Target, ribonuclease VapC: MIHLDTSFLIGALARGSPEDRKLREWLGASEHLGMSAIAWAEFLCGPIDKSVLKLATGIIRRRSSFAEEQAIIAARLFNESGRQRGTFVDCMIAATALSEGALIATSNVSDFRRFEPFGLKMAPC

Starting nanobody, numbered sequentially along the chain: QLQLVESGGGLVQAGGSMRLSCAASRNVYSYVVGWHRQAPGKQRELVAKIFTTSTDYADSVKGRFTISRDNTKNTVYLQMNSLKVEDTAVYYCAARRLLRSRYYWGQGTQVTVSS

Co-folded model of the target and the binder:
Amino acid sequence: MIHLDTSFLIGALARGSPEDRKLREWLGASEHLGMSAIAWAEFLCGPIDKSVLKLATGIIRRRSSFAEEQAIIAARLFNESGRQRGTFVDCMIAATALSEGALIATSNVSDFRRFEPFGLKMAPC
Amino acid sequence: QLQLVESGGGLVQAGGSMRLSCAASRNVYSYVVGWHRQAPGKQRELVAKIFTTSTDYADSVKGRFTISRDNTKNTVYLQMNSLKVEDTAVYYCAARRLLRSRYYWGQGTQVTVSS
Repeated sequence: MIHLDTSFLIGALARGSPEDRKLREWLGASEHLGMSAIAWAEFLCGPIDKSVLKLATGIIRRRSSFAEEQAIIAARLFNESGRQRGTFVDCMIAATALSEGALIATSNVSDFRRFEPFGLKMAPC
Repeated sequence: QLQLVESGGGLVQAGGSMRLSCAASRNVYSYVVGWHRQAPGKQRELVAKIFTTSTDYADSVKGRFTISRDNTKNTVYLQMNSLKVEDTAVYYCAARRLLRSRYYWGQGTQVTVSS
């Protein structure tokens, strides 16, 4: 299972981008693709064309819920990675991936590397 | 760390044209990238922004300025036509992630429009 964060999914919409090529590779290899509901909501807040939304909805087969289990993990990530202002959305996205044993695919690798000590694994991008 | 470097500024006569470049250290397609300007004694103001293929402009520059990008070069451009003396300012490139509050700023490039 690979969870896309919002940045990766948006980047993949650019034809020929590294994200586009990697996403096509994963789809061709029948990889299981998902997103946190948090990252999906963030994507939906962009100026997203209806045809792009339909395509993304079909590609991202799993949109994983954020419930109490994920909330506990997200709080631990925030509290133990330095309590940096403005990082909680990434804590929630990382917590959702951790709760499902998923790899994270992101265009903001440095923002998520802070969670590797807590077991988060990056997809090769 | 996202780094932004502006170039292309300088001196130009009123009515002239100039193209600014903002080179990013990585792909910024998923970022809201904007050009802001600050004239002496004035507040910094947004001039134009781009997110994916969506663009937006300040009323004072509509029809004269065009923001664009080349994703293969991680570069965002501001084409400035029909320049006016009031366009004289330091122009800054800025980027932020969608719905995030942190801005990454370049150091700015001076644009001076002489009459």

All structures and changes in binding described here are computed predictions, unconfirmed by measurement.

## Variant 1

Q: What does Thr52Gln/Arg97Gly, in CDR2 and CDR3, do to the starting nanobody?

A: Predicted affinity falls sharply, and the starting design remains the current lead. Thr52 only grazes target Ile10, whereas Arg97 forms salt bridges with target Asp5, Asp90 and Asp111. Removing a positive charge from that acidic cluster is the likelier cause, though the variant cannot be placed reliably on the target.

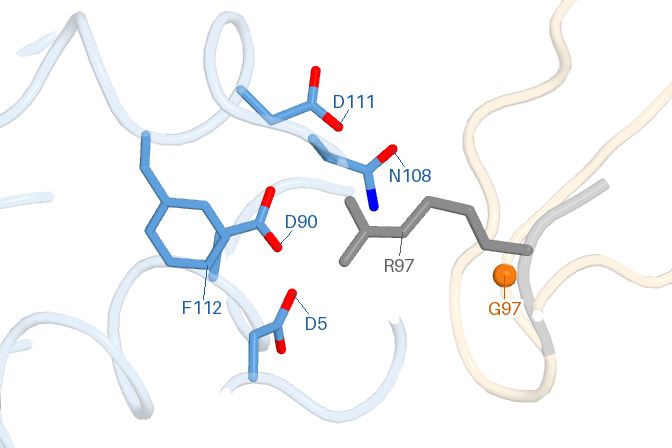
Arg97Gly near target Asp5, Asp90 and Asp111, with the old side chain gray, the new one orange and target residues blue. These views use one predicted model apiece and draw its polar contacts as dashes; the text counts only contacts that most of the models share.

## Variant 2

Q: How does Tyr29Arg/Phe51Ile/Ser54Asp, spanning CDR1 and CDR2, fare?

A: It is disfavored by the calculation. Tyr29 lies against target Ile10, Leu13 and Ala14; Arg29 instead meets target Gly11 and pairs with Glu19. Ile51 keeps the phenylalanine's contact with target Pro47 but loses Ile10, while Asp54 touches that proline as serine did. The new salt bridge apparently cannot repay the lost hydrophobic packing.

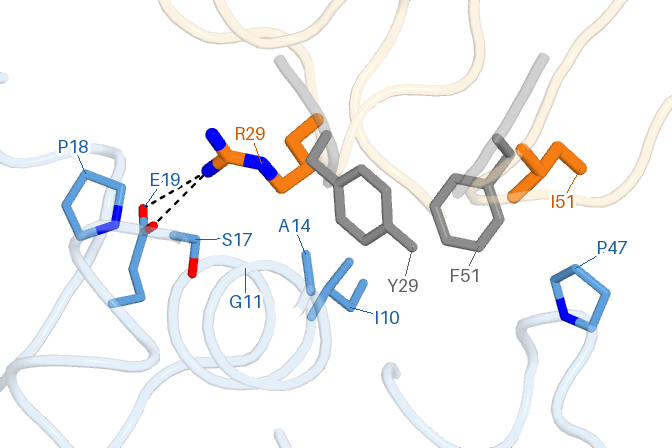
Tyr29Arg/Phe51Ile with target Ile10, Gly11, Glu19 and Pro47.

## Variant 3

Q: What follows from Arg26Tyr/Ser30Asp/Phe51Leu in CDR1 and CDR2?

A: Predicted affinity decreases greatly. In the current lead, Arg26 hydrogen-bonds to the backbone of target Ser107, and Ser30 sits against target Ser7 and Ile10. A carboxylate may be costly beside that isoleucine, but without a dependable model of the complex, no single mutation can be blamed.

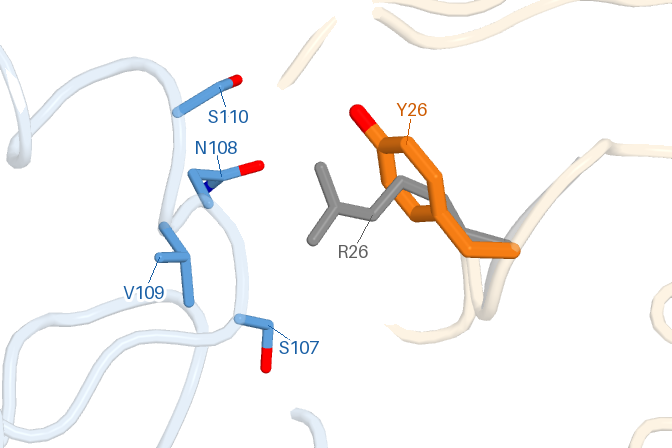
Arg26Tyr, overlaid on the earlier design's pose, near target Ser107 and Asn108.

## Variant 4

Q: What is the effect of Tyr29Phe/Phe51Tyr/Arg100Ser, one mutation in each CDR?

A: The predicted effect is strongly negative. Arg100 forms salt bridges with target Glu42 and Asp90, while Ser100 makes no lasting contact. Both new rings touch the target, but the binder shifts and its Arg97 loses target Asp5. This suggests that Arg100 helps anchor the pose.

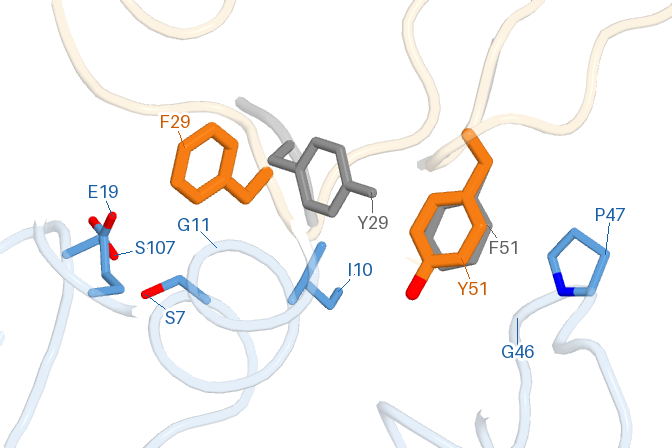
Tyr29Phe/Phe51Tyr near target Ser7, Ile10 and Pro47, with the earlier binder overlaid on the variant's pose.

## Variant 5

Q: How does the CDR1 pair Tyr29Phe/Ser30Asn compare with the current lead?

A: Predicted affinity falls steeply. Phe29 retains target Ile10 and Ala14 but not Leu13. Asn30 keeps the serine's partners, yet neighboring Tyr31 loses its hydrogen bond to target Asn108, perhaps because extra bulk at position 30 displaces the loop.

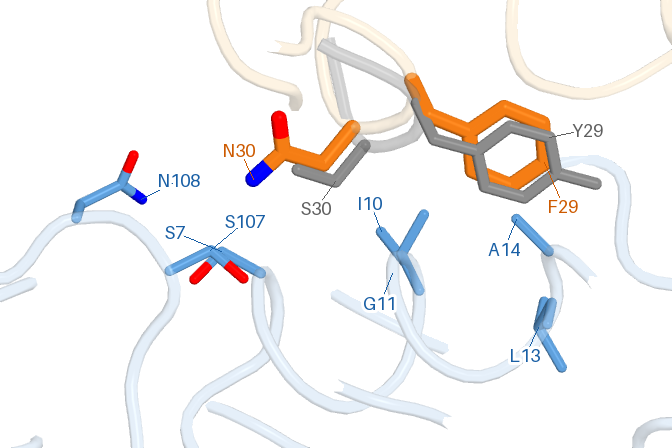
Tyr29Phe/Ser30Asn among target Ser7, Ile10, Leu13 and Asn108.

## Variant 6

Q: What happens with Tyr29Thr/Arg100Lys in CDR1 and CDR3?

A: The calculation strongly disfavors it and yields no trustworthy pose. Threonine offers the target's hydrophobic patch less surface than tyrosine. Lysine keeps the charge but lacks the broad guanidinium group that can span target Glu42 and Asp90. Either loss could matter.

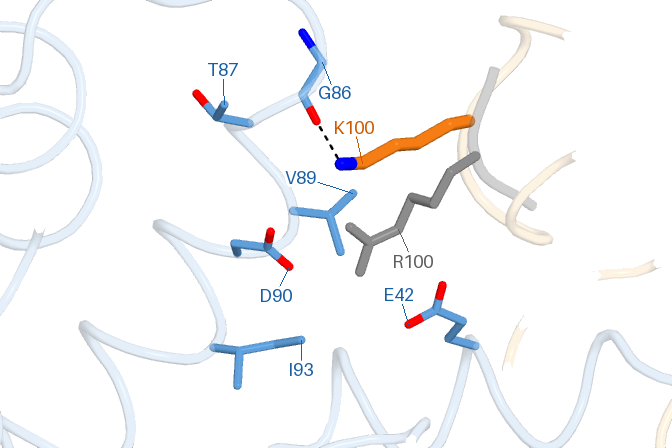
Arg100Lys beside target Glu42, Val89 and Asp90.

## Variant 7

Q: What does Ser30Thr/Thr52Ala, in CDR1 and CDR2, do?

A: Predicted affinity decreases markedly. Position 52 has little contact to lose, and Thr30 still meets target Ser7 and Ile10. However, binder Tyr29 loses target Leu13, and binder Tyr31 loses its bond to target Asn108. Even an added methyl group at position 30 may disturb its neighbors.

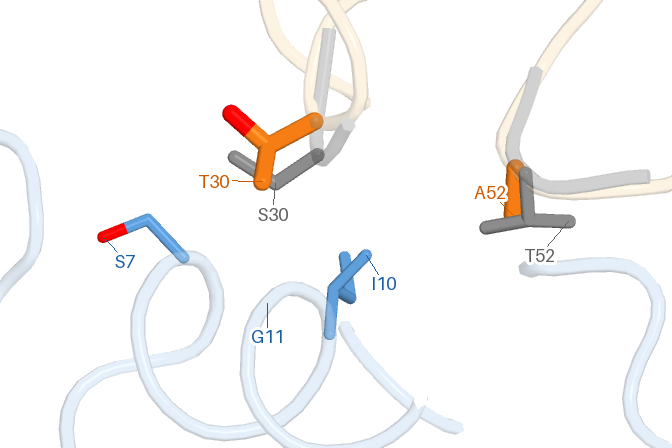
Ser30Thr/Thr52Ala with target Ser7, Ile10 and Gly11.

## Variant 8

Q: How does Tyr29Gln/Phe51Tyr, in CDR1 and CDR2, turn out?

A: Predicted affinity is about unchanged, so the current lead stays. Gln29 only brushes the surface that tyrosine covered, but Tyr51 adds target Gly46 to Ile10 and Pro47. Binder Arg26 also gains a hydrogen bond to target Ser110 and a salt bridge with Asp111. Gains and losses seem to cancel.

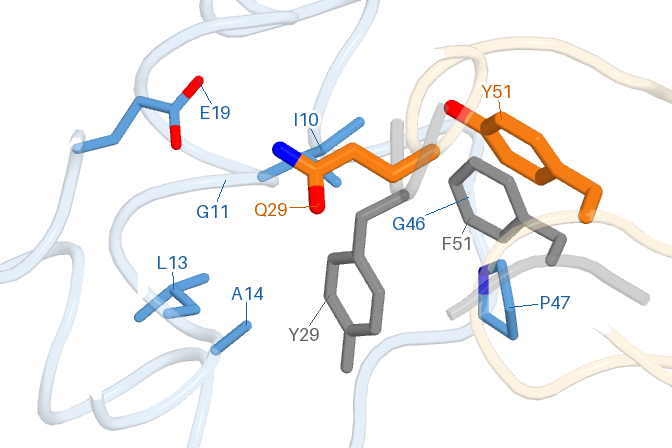
Tyr29Gln/Phe51Tyr near target Ile10, Gly11, Gly46 and Pro47.

## Variant 9

Q: What comes of Tyr31Gln/Thr52Tyr in CDR1 and CDR2?

A: Predicted affinity rises, and this variant becomes the current lead. Gln31 preserves the hydrogen bond to target Asn108. Where threonine hardly reached the target, Tyr52 rests against target Leu13 and Ile48. Covering these hydrophobic side chains with a ring probably explains the gain, though neither mutation is tested alone.

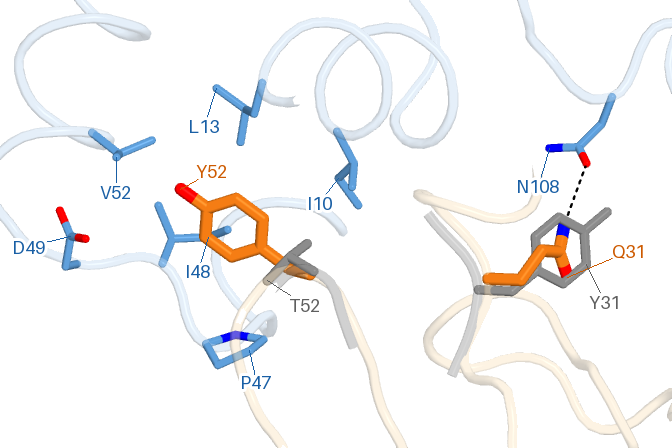
Tyr31Gln/Thr52Tyr with target Leu13, Ile48 and Asn108.

## Variant 10

Q: How does Ser30Asn/Ser54Glu/Leu99Gly, across all three CDRs, fare?

A: It is heavily disfavored by the calculation. Gly99 gives up the leucine's packing against target Glu42 and Cys45, Glu54 brings negative charge near target Asp49, and Asn30 makes only glancing contact. The binder shifts, breaking its bonds from Gln31 to target Asn108 and from Arg97 to target Asp5. Each mutation could contribute.

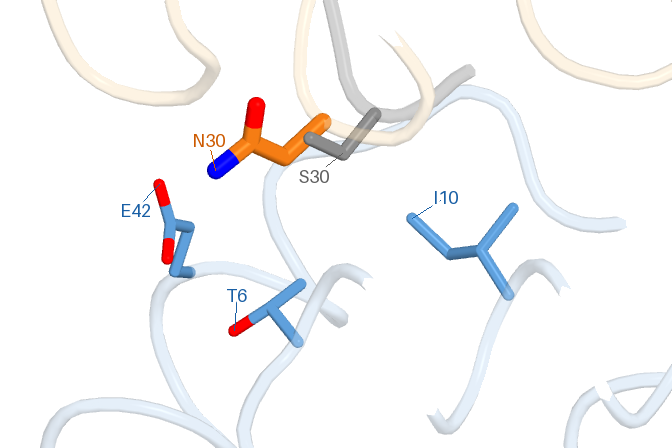
Ser30Asn near target Thr6, Ile10 and Glu42, with the earlier binder overlaid on the variant's pose.

## Variant 11

Q: What is the effect of the CDR3 pair Arg97Asn/Leu99Asn?

A: Predicted affinity falls a long way. Asn97 hydrogen-bonds to target Asn108 and Asp111, and Asn99 to the backbone of target Glu42. These neutral bonds appear to be poor substitutes for the arginine's salt bridges and the leucine's nonpolar packing.

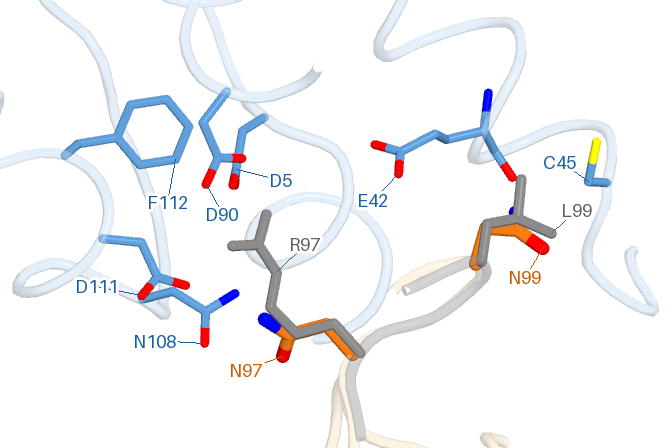
Arg97Asn/Leu99Asn among target Glu42, Asp90, Asn108 and Asp111.

## Variant 12

Q: What happens with Ser30Thr/Leu99Asn in CDR1 and CDR3?

A: The predicted effect is negative. Asn99 again trades packing for a backbone hydrogen bond to target Glu42. Thr30 keeps the serine's contacts, but binder Tyr29 leaves target Ile10 for Ser17 and Glu19. Both loops thus exchange nonpolar contact for polar contact, a plausible source of the loss.

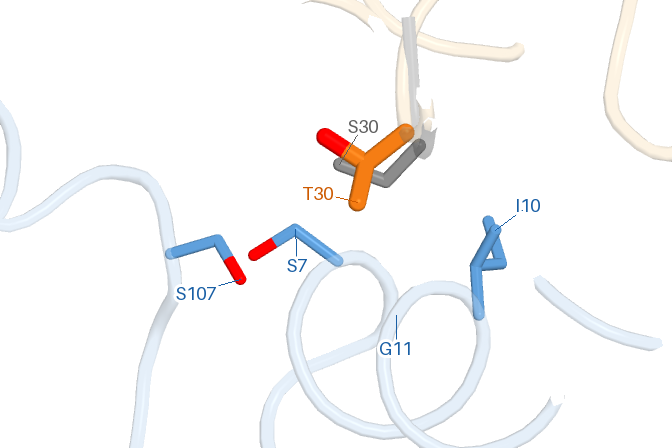
Ser30Thr beside target Ser7, Ile10 and Gly11.

## Variant 13

Q: What does Arg97Leu/Arg102Ala, within CDR3, do?

A: Predicted affinity decreases sharply, and the binder's placement becomes uncertain. Arg102 has no persistent target partner, so suspicion falls mainly on Leu97, which cannot balance the charge of the target's aspartates. That reading also fits the glycine and asparagine variants at this position.

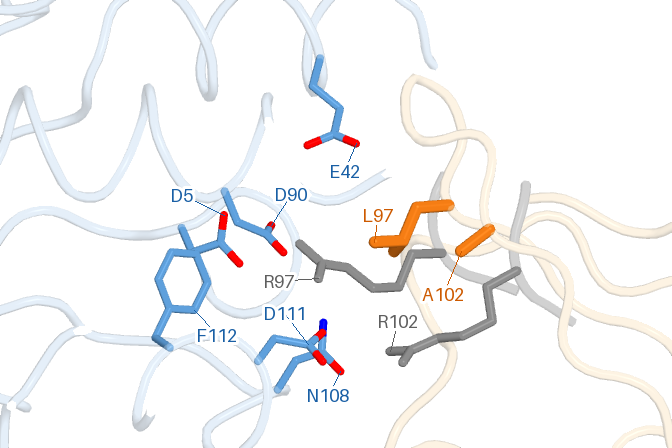
Arg97Leu/Arg102Ala with target Asp5, Glu42, Asp90 and Asp111.

## Variant 14

Q: How does Thr53Arg/Leu98His, in CDR2 and CDR3, compare with the current lead?

A: It is favored by the calculation, and both mutations carry forward. Leu98 simply rests on target Gly46, whereas His98 hydrogen-bonds to the backbone of target Glu42 and Gly46 and lies against Cys45. Arg53 just reaches target Asp49 from a previously unengaged position. The histidine's closer fit may matter more, though charge attraction could help.

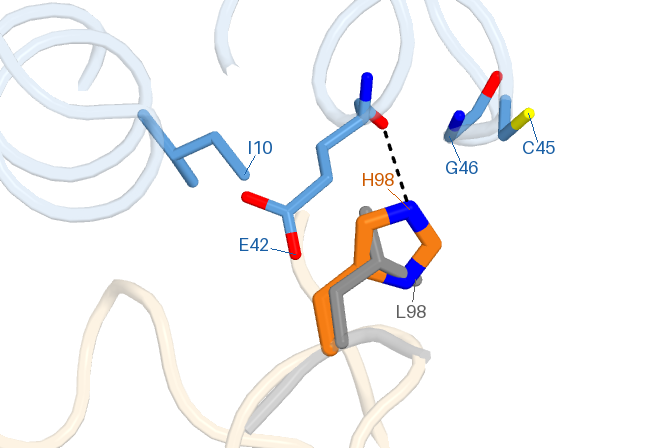
Leu98His near target Glu42, Cys45 and Gly46.

## Variant 15

Q: What follows from Tyr29Met/Gln31Tyr/His98Phe in CDR1 and CDR3?

A: Predicted affinity increases, making this the current lead. Tyr29 by now touches target Gly11 and Ala14; flexible Met29 reaches target Leu13 and Ala14. The restored Tyr31 still bonds to target Asn108. Phe98 covers target Cys45 and Gly46 without the histidine's hydrogen bonds, suggesting that a ring suffices there. Binder Asn27 also gains a bond to the backbone of target Gly11, and framework Asn71 meets target Ala14. Credit cannot be divided among the mutations.

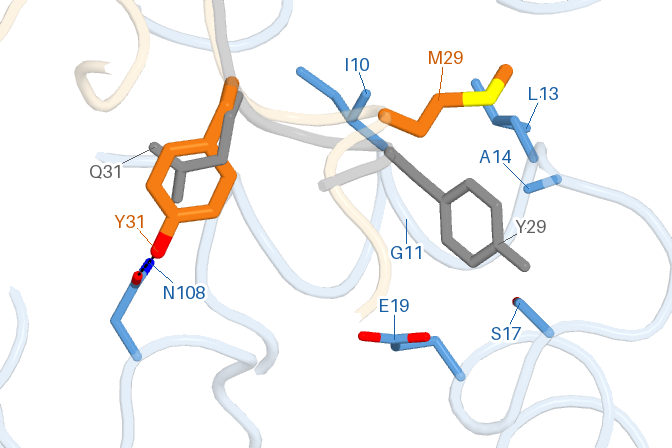
Tyr29Met/Gln31Tyr with target Leu13, Ala14 and Asn108.

## Variant 16

Q: How does Ser30Asn/Tyr52Ile, in CDR1 and CDR2, turn out?

A: The predicted effect is large and negative. In the current lead, Tyr52 contacts target Leu13, Pro47 and Ile48 and hydrogen-bonds to Asp49; the shorter Ile52 reaches only target Ile10 and Pro47. Asn30 loses target Ile10, while binder Arg26 swaps partners and Asn27 loses its backbone contact. Both reduced reach and a rearranged CDR1 probably contribute.

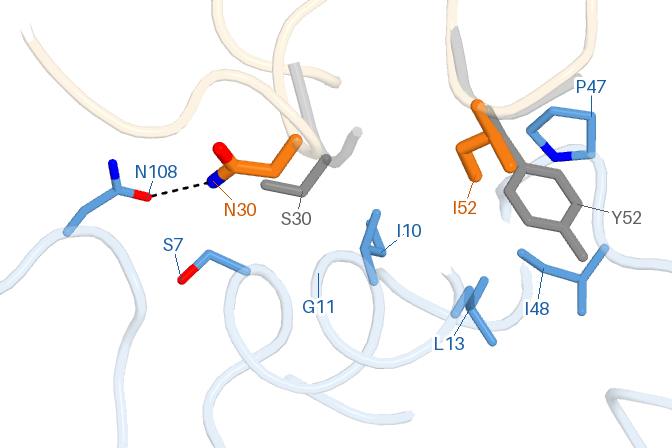
Ser30Asn/Tyr52Ile among target Ser7, Ile10, Leu13, Pro47 and Ile48.

## Variant 17

Q: What comes of Asn27Tyr/Leu99Asn in CDR1 and CDR3?

A: Predicted affinity falls substantially. Asn27 hydrogen-bonds to target Glu19 and the Gly11 backbone, whereas Tyr27 merely leans on target Ser17. Asn99 keeps target Glu42 but loses Cys45. A small amide seems suited to the first site and a nonpolar side chain to the second.

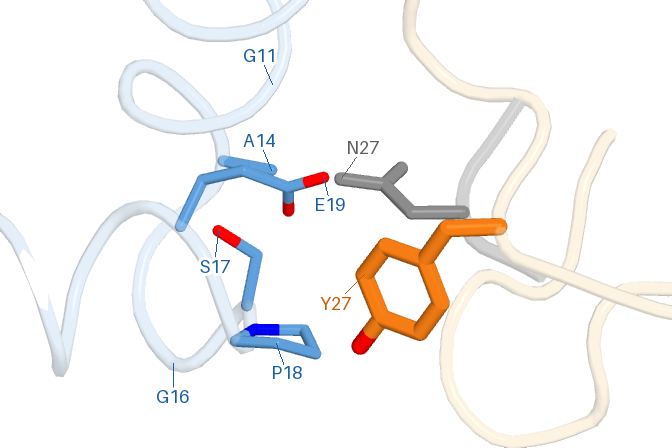
Asn27Tyr beside target Gly11, Ser17 and Glu19.

## Variant 18

Q: What is the effect of Ser30Gln/Arg53Gly/Phe98Leu, one mutation in each CDR?

A: The calculation strongly disfavors it. Gly53 removes the salt bridge that Arg53 now makes with target Asp49, Leu98 removes the ring over target Cys45 and Gly46, and Gln30 adds bulk near target Ser7. No reliable structure emerges to distinguish these explanations.

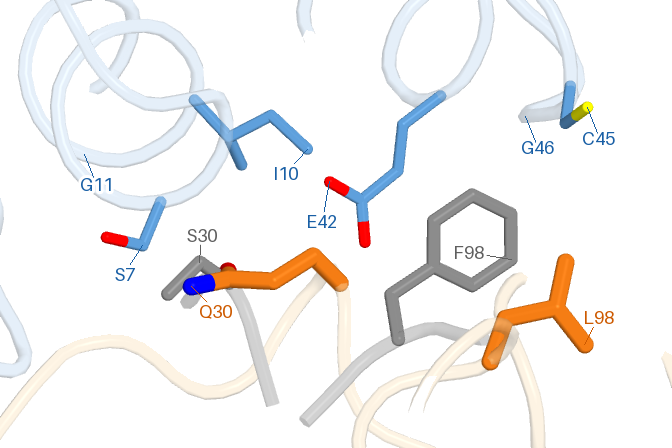
Ser30Gln/Phe98Leu with target Ser7, Ile10, Cys45 and Gly46.

## Variant 19

Q: How does Met29Phe/Arg53Thr, in CDR1 and CDR2, fare?

A: Predicted affinity decreases, and the current lead stands. Phe29 touches target Gly11 rather than Leu13 and Ala14, and Thr53 cannot form the salt bridge with target Asp49. Binder Asn27 and Asn71 also lose their recently gained contacts. The rigid ring may fit less well than methionine, although the lost charge could be equally responsible.

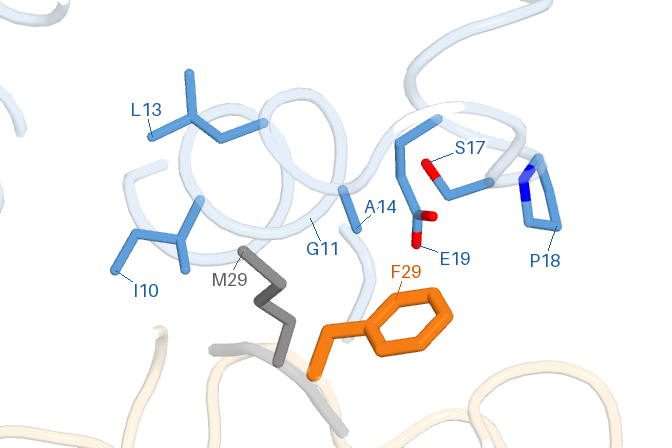
Met29Phe near target Gly11, Leu13 and Ala14.

## The resulting design

The best design overall is variant 15, with a confidently modelled interface and predicted affinity far above that of the start. It carries Tyr29Met/Thr52Tyr/Thr53Arg/Leu98Phe, with position 31 back to its original tyrosine.

Final sequence: QLQLVESGGGLVQAGGSMRLSCAASRNVMSYVVGWHRQAPGKQRELVAKIFYRSTDYADSVKGRFTISRDNTKNTVYLQMNSLKVEDTAVYYCAARRFLRSRYYWGQGTQVTVSS

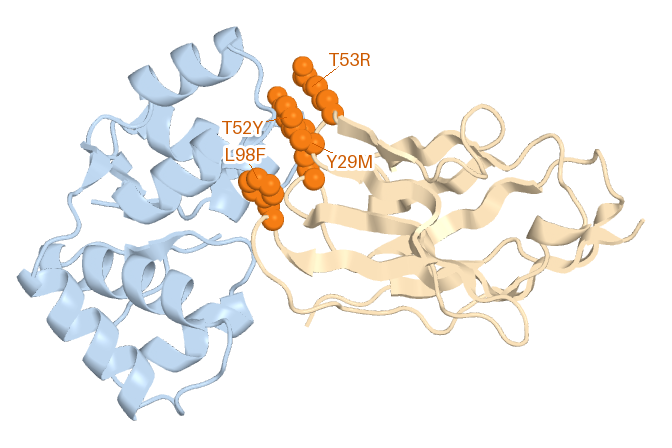
The final complex, with the target pale blue, the binder pale orange and side chains that differ from the start as orange spheres.

## What this target wants

Because every variant combines mutations, preferences at single positions are inferences. The predictions favor arginine at binder positions 97 and 100, facing the acidic cluster of target Glu42, Asp90 and Asp111. Between them, they favor a ring at 98 and leucine at 99, over the surface around target Cys45.

The target's hydrophobic patch of Ile10, Leu13, Ala14, Pro47 and Ile48 is best served in these models by a flexible methionine at binder position 29, an aromatic residue at 51 and tyrosine at 52. Around it, the predictions favor hydrogen-bonding side chains at 26, 27 and 31, serine at 30, and a positive charge at 53 opposite target Asp49.

They argue against replacing either anchoring arginine, making position 99 polar or tiny, or placing an acid near target Asp49. Every variant that enlarges binder Ser30 is also disfavored. On this surface, a new polar contact seldom raises predicted affinity when it costs hydrophobic packing.